The target is a putative minor capsid protein from Treponema, possibly a single domain of it.

Target sequence: MSKPIPLKLLVHTVTVRRNLGIDEDRNVIWSEPETVAPVRCEPVKAEVLAGNGVQRDDKLTLFVDCTHSAFVPEKGMQVEFLGTAYTVREATPYFADTANVHHYEAALV

Starting minibinder sequence: SLREEILREIKELKKRFKKAKKIVKEKGINIKETLDKLDIAEYSLDFKFGLWDKGKLSLAKFEEKIKELIYHIKEVEKAQ

Backbone model:
Amino acid sequence: MSKPIPLKLLVHTVTVRRNLGIDEDRNVIWSEPETVAPVRCEPVKAEVLAGNGVQRDDKLTLFVDCTHSAFVPEKGMQVEFLGTAYTVREATPYFADTANVHHYEAALV
Amino acid sequence: SLREEILREIKELKKRFKKAKKIVKEKGINIKETLDKLDIAEYSLDFKFGLWDKGKLSLAKFEEKIKELIYHIKEVEKAQ
């Protein structure tokens, strides 16, 4: 399947901040916020994690389709969704028939 | 063959997706939300099968995603 993620499923907006390093007190310096839409945030089910034998503190999976957004999620970014801030633990690029990324799936903790 | 076994499993999962969507349409509250969750799950299944079949996704990663998707189907089936 090489078609983009259907736009009707990309119904969410997130705010993203990039990690710019740490300050003298070892606090993370965040970039100015950037609004990213359209995307999809899917909750991760606790029962699925326990049933799979894989334990992760993942709360959401963020889908970013490259046809509909130029945003590239990266490990360490802060993603705010519905007033709650999450950190990108892992961002997986998925390819289809070309060398261009088709979409990303980012694990948010 | 392994590929033939997986294709049979995918065919059965597709039948279960179709039945689950029908259940949601006939009996569900929050029809749009539930159908969208099933649609993204089915989309992900098809996409990841394609990657596995082309050698671009390991079997272990593919099976992990299948288990996650099966859970969503089972939740709808229980609501009968």

Every structure and every change in binding described here is computed, and none has been measured.

The first mutant combines D36->P and Y43->F in the binder's second helix. The starting design cannot be placed reliably on the target, so neither original residue has assignable contacts. Predicted binding is essentially unchanged. F43 lies against target I5 and P6, while P36 only grazes target L9 and R40. The starting sequence remains the working design.

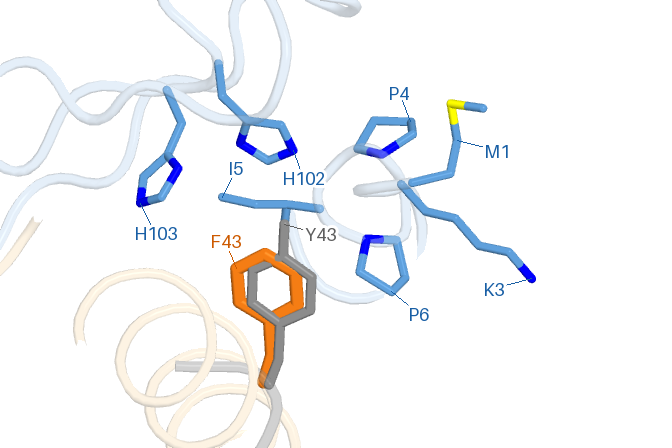
Binder Y43->F, with the old side chain in gray, the new one in orange, and target residues including I5 and P6 in blue. The close-ups each come from a single predicted structure, whose polar contacts are dashed; only those that persist from model to model count as bonds in the text.

D36->I replaces the same aspartate, its partners still undefined, with a branched hydrophobic residue. The substitution is predicted to weaken binding and is dropped. This mutant also lacks a dependable placement, so contacts cannot explain the loss.

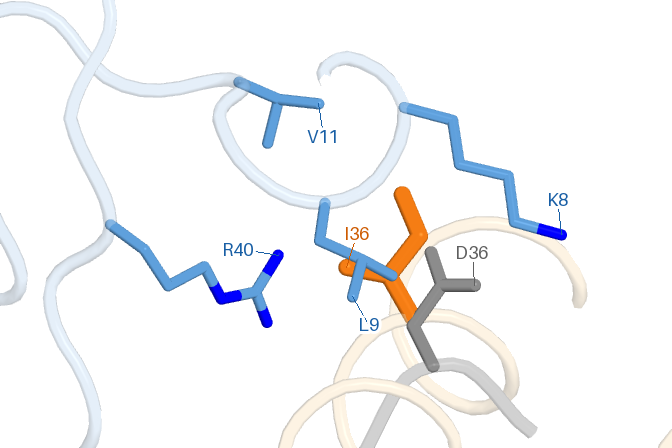
Binder D36->I near target K8, L9, V11 and R40.

I40->F puts an aromatic ring on the second helix, in place of an isoleucine with no assignable contacts. Predicted affinity is much higher. The binder now adopts a defined position, with F40 against target L9, R40, E42 and F63. The broad ring probably covers the leucine, the phenylalanine and the carbon stems of the charged residues better than isoleucine can. This mutant becomes the working design.

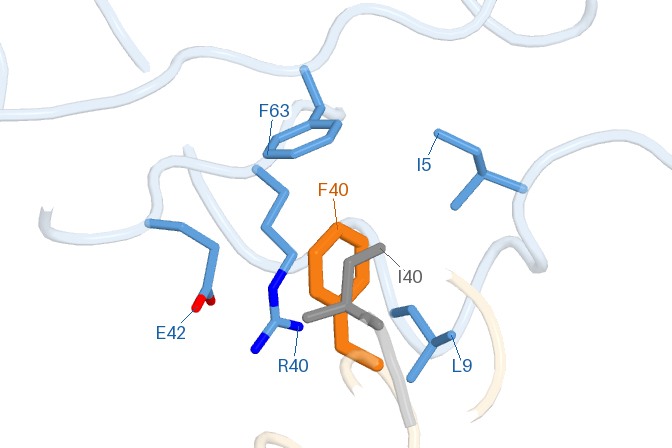
Binder I40->F among target I5, L9, R40, E42 and F63.

Y43->D removes a tyrosine that hydrogen-bonds to the backbone of target K3 and rests on target I5, P6 and L9. Predicted binding is sharply reduced, and the binder loses its defined position. A short, charged side chain is probably a poor cover for this nonpolar stretch. Y43 stays.

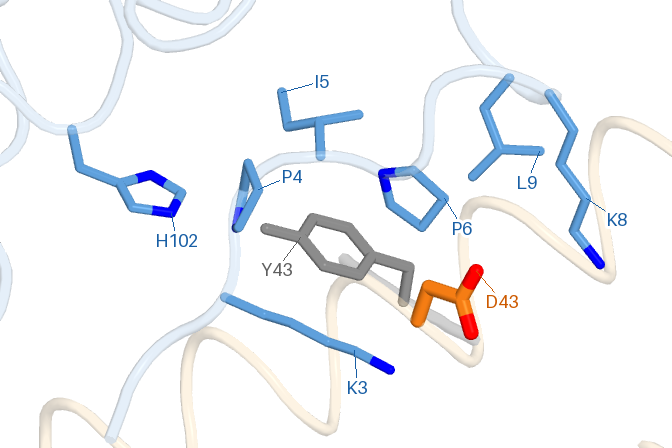
Binder Y43->D beside target K3, I5, P6 and L9.

The next mutant pairs D36->Y with K56->S. Binder D36 forms a salt bridge with target R40, and K56, in a binder loop, hydrogen-bonds to the backbone of target A96. The pair is expected to reduce affinity and is not kept. Y36 leans on target L9 and V11, while S56 has no lasting contact. Elsewhere, binder E33 takes over the salt bridge, binder K54 takes over the backbone bond, and F40 reaches target I5. These replacements may be worth less than the originals, though neither substitution can be blamed alone.

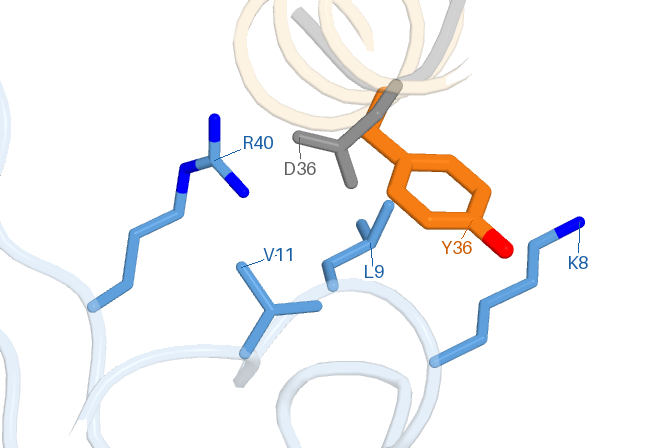
Binder D36->Y with target K8, L9, V11 and R40.

F40->E and L57->E add two acidic residues. F40 sits against target L9, R40, E42 and F63, whereas binder loop residue L57 just brushes target Y94. Together they are predicted to destabilize the complex greatly, and both are discarded. No reliable binding mode remains. Placing a carboxylate in the ring's site, beside target E42, is the likelier cause, but the two effects are not separated.

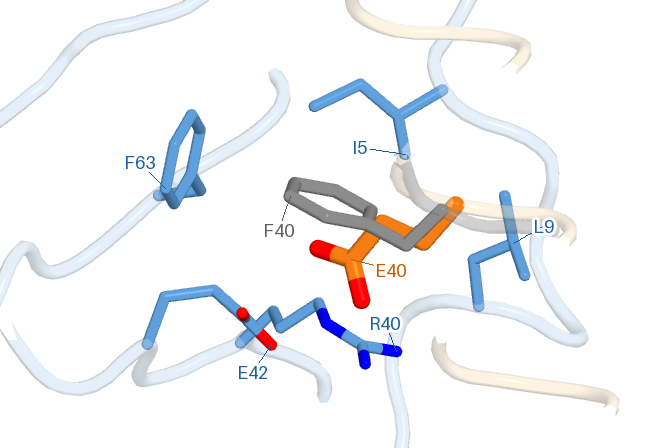
Binder F40->E, overlaid on the working design's pose, with target L9, R40, E42 and F63.

Y43->S comes with E64->N. Y43 lies along target K3, I5, P6 and L9, and E64, in the binder's third helix, skims target V48, L49 and N52. Predicted affinity is far lower, so the working design stands. The mutant cannot be positioned with confidence. Serine may be too small to replace the ring, although E64->N could contribute.

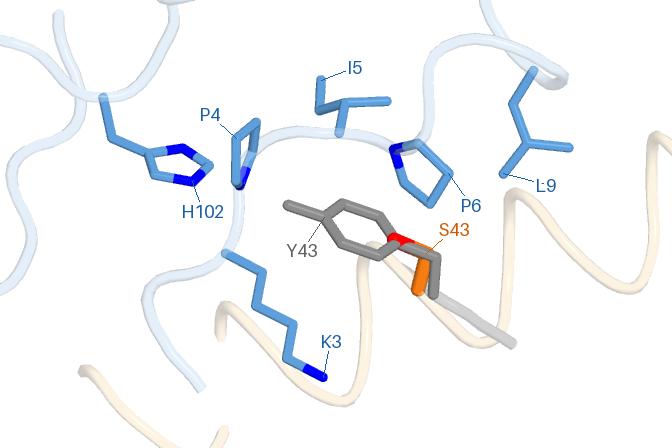
Binder Y43->S next to target K3, I5, P6 and L9.

S44->M lengthens a second-helix residue that makes no consistent contact with the target. The substitution is predicted to strengthen binding. M44 reaches target I5 and F63, plausibly extending the hydrophobic patch around binder F40. The third helix also engages: binder K65 forms a salt bridge with target E105, binder Y71 meets target V48, and binder H72 hydrogen-bonds to target E42. M44 joins the working design.

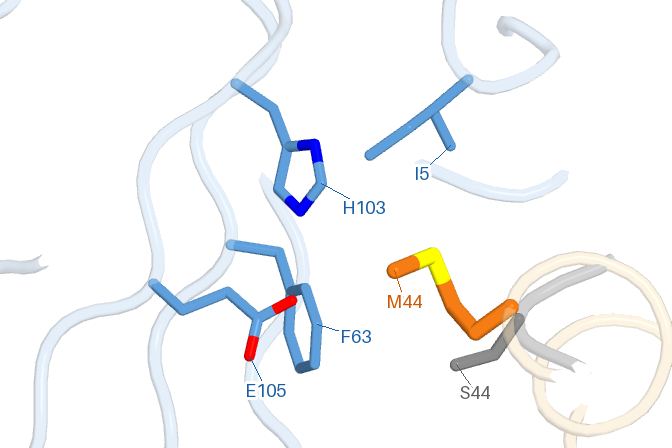
Binder S44->M with target I5, F63, H103 and E105.

K48->Y and K54->Y exchange two second-helix lysines for tyrosines. K48 lies against target Y94 and forms a salt bridge with target E105, while K54 forms one with target D97. Predicted binding is improved, and both substitutions are carried forward. Y48 hydrogen-bonds to target E105, and Y54 only brushes target A96. Binder K65 gains a hydrogen bond to target Y94, while binder F47 loses contact with target A96. The rearrangement around position 48 seems the likelier benefit, but this mutant alone cannot assign credit.

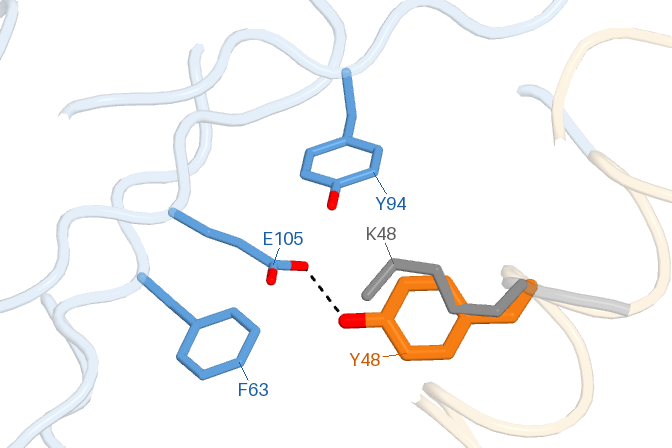
Binder K48->Y beside target F63, Y94 and E105.

A60->E adds a charge to the third helix, where the alanine has no persistent target partner. Predicted affinity stays about level. E60 touches and hydrogen-bonds to target N52, and binder E64 bonds to the backbone of target G53 and V54. Such bonds to a loop may only repay the cost of displacing water and restricting motion. The working design keeps A60.

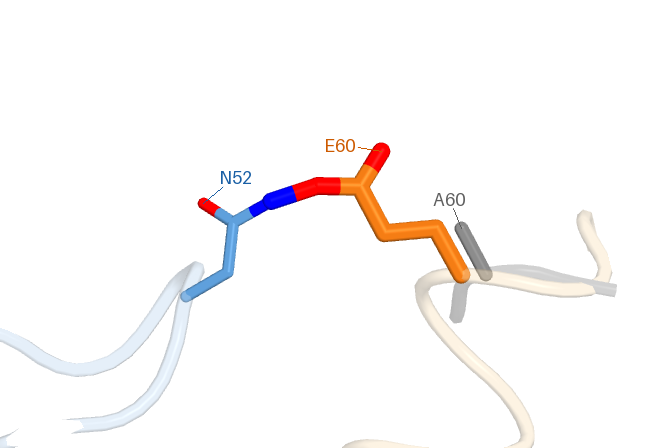
Binder A60->E near target N52.

Another mutant combines A60->E with Y48->K, changing both the noncontacting alanine and the tyrosine that hydrogen-bonds to target E105. This is predicted to weaken binding severely and is rejected. K48 forms a salt bridge with target E105 and binder F47 regains target A96, but binder K65 loses its bond to target Y94, and E60 finds no stable partner. The lost bond may matter, though the contacts do not explain so large a drop.

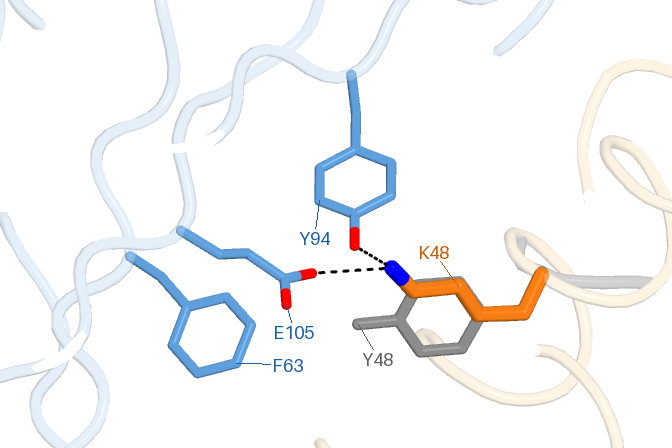
Binder Y48->K with target F63, Y94 and E105.

G50->I replaces a second-helix glycine that has no regular contact with the target. Predicted binding hardly moves, and the glycine is retained. I50 does not engage the target either, which probably explains the tolerance.

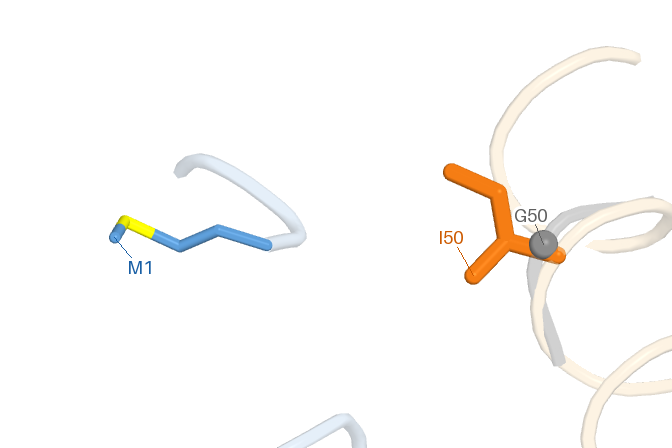
Binder G50->I shown with target M1.

Y48->K is now made alone, removing the tyrosine's hydrogen bond to target E105. Predicted affinity is lower, so Y48 stays. K48 pairs with target E105 and rests on target Y94. Binder F47 shifts from target Y94 to target A96, and binder K65 again loses its hydrogen bond. This isolates a benefit of tyrosine at position 48, perhaps because it lets neighboring binder residues engage target Y94.

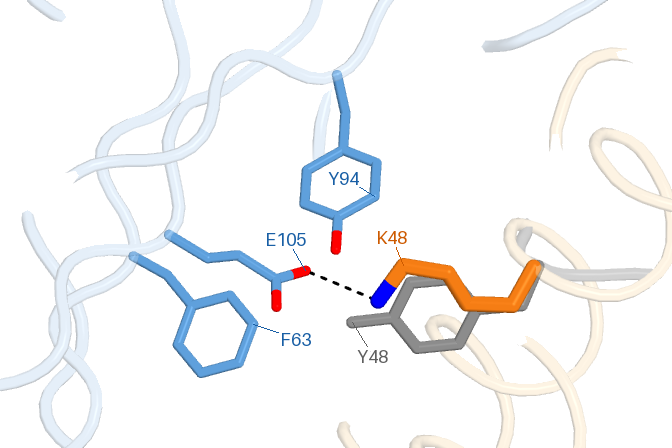
Binder Y48->K among target F63, Y94 and E105.

F40->D puts a short acidic side chain in place of the binder ring that lies against target L9, R40, E42 and F63. The substitution is expected to reduce affinity greatly, and F40 is kept. The mutant no longer settles into a reliable position. Aspartate probably leaves the nonpolar surface uncovered and may repel target E42, costs that the nearby positive charge of target R40 does not seem to offset.

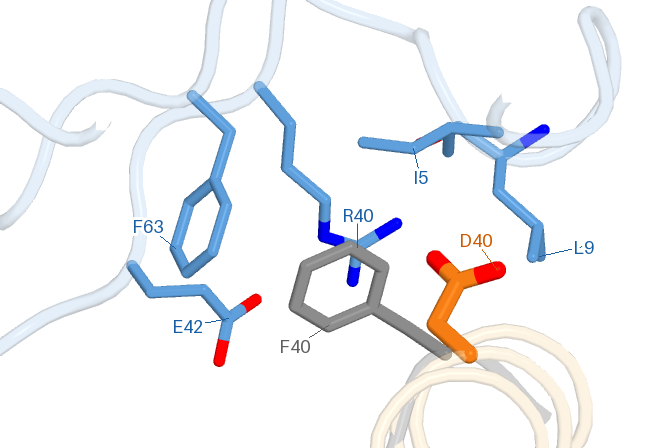
Binder F40->D, overlaid on the working design's pose, with target L9, R40, E42 and F63.

Y54->F takes the hydroxyl off a binder tyrosine that only grazes target A96. The modelled complex is about as stable as before. F54 makes glancing contact with target M1, suggesting that neither ring does much at the interface. The working design retains Y54.

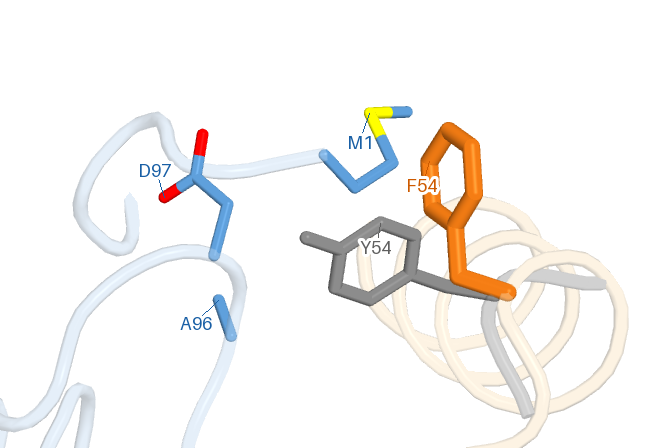
Binder Y54->F near target M1, A96 and D97.

Y48->K is paired with G50->I, replacing the tyrosine bonded to target E105 and the glycine that has no lasting partner. Predicted binding is reduced, and neither substitution is adopted. K48 forms its salt bridge with target E105, while I50 stays disengaged. Binder Y43 and F47 gain contact with target P4 and A96, respectively, but binder K65 loses its hydrogen bond to target Y94. Given how each substitution fares alone, the lysine is the probable cause.

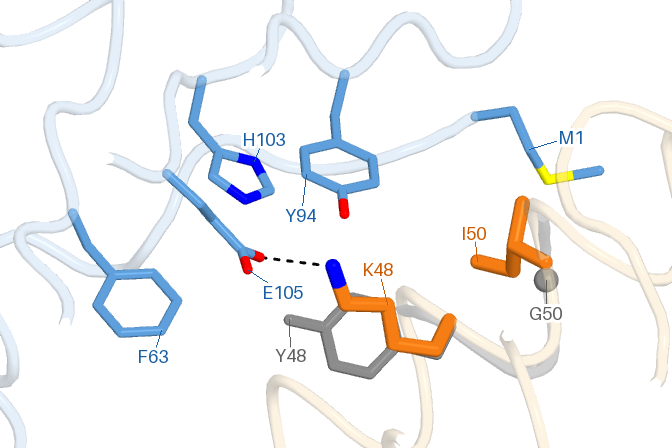
Binder Y48->K and G50->I with target M1, F63, Y94, H103 and E105.

The best design overall is the working design carrying I40->F, S44->M, K48->Y and K54->Y. Its predicted affinity is much higher than that of the starting sequence, and its interface is modelled with confidence.

Final minibinder sequence: SLREEILREIKELKKRFKKAKKIVKEKGINIKETLDKLDFAEYMLDFYFGLWDYGKLSLAKFEEKIKELIYHIKEVEKAQ

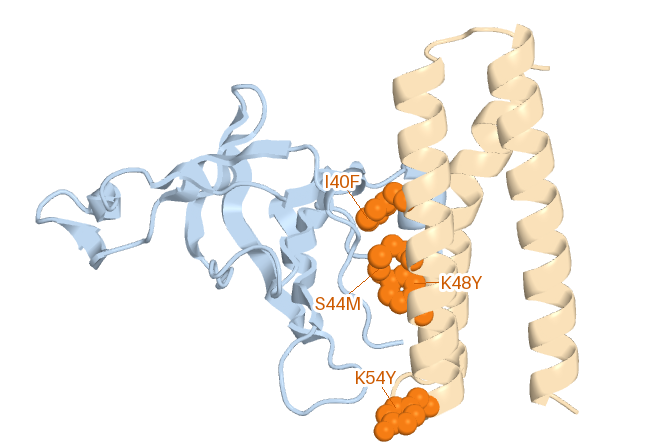
The whole final complex, with the target in pale blue, the binder in pale orange, and the side chains that differ from the start as orange spheres.

Against this target, the predictions favor a row of large aromatic and nonpolar side chains along the binder's second helix. Phenylalanine at position 40 covers target L9, R40, E42 and F63, with methionine at 44 joining it on target F63. Tyrosine at 43 lies over target I5, P6 and L9 and hydrogen-bonds to the backbone of target K3 and P4. At 48, a tyrosine that hydrogen-bonds to target E105 is preferred to a lysine that forms a salt bridge with it. Binder F47, against target Y94, H102 and H103, and binder L51, against target A96, continue the row, though neither is varied here.

Polar contacts flank this surface in the model. Binder D36 pairs with target R40, binder K65 engages target E105 and Y94, and binder H72 hydrogen-bonds to target E42. Binder E68 rests on target V48, and binder Y71 on target K45 and E47. The individual worth of these contacts is not isolated.

The predictions argue against acidic residues at binder position 40, small polar or acidic ones at 43, and lysine at 48, especially together with glutamate at 60. They show little to gain from G50->I, Y54->F or A60->E alone, even where hydrogen bonds are added. What they favor most is close coverage of the target's nonpolar patch around I5, L9 and F63.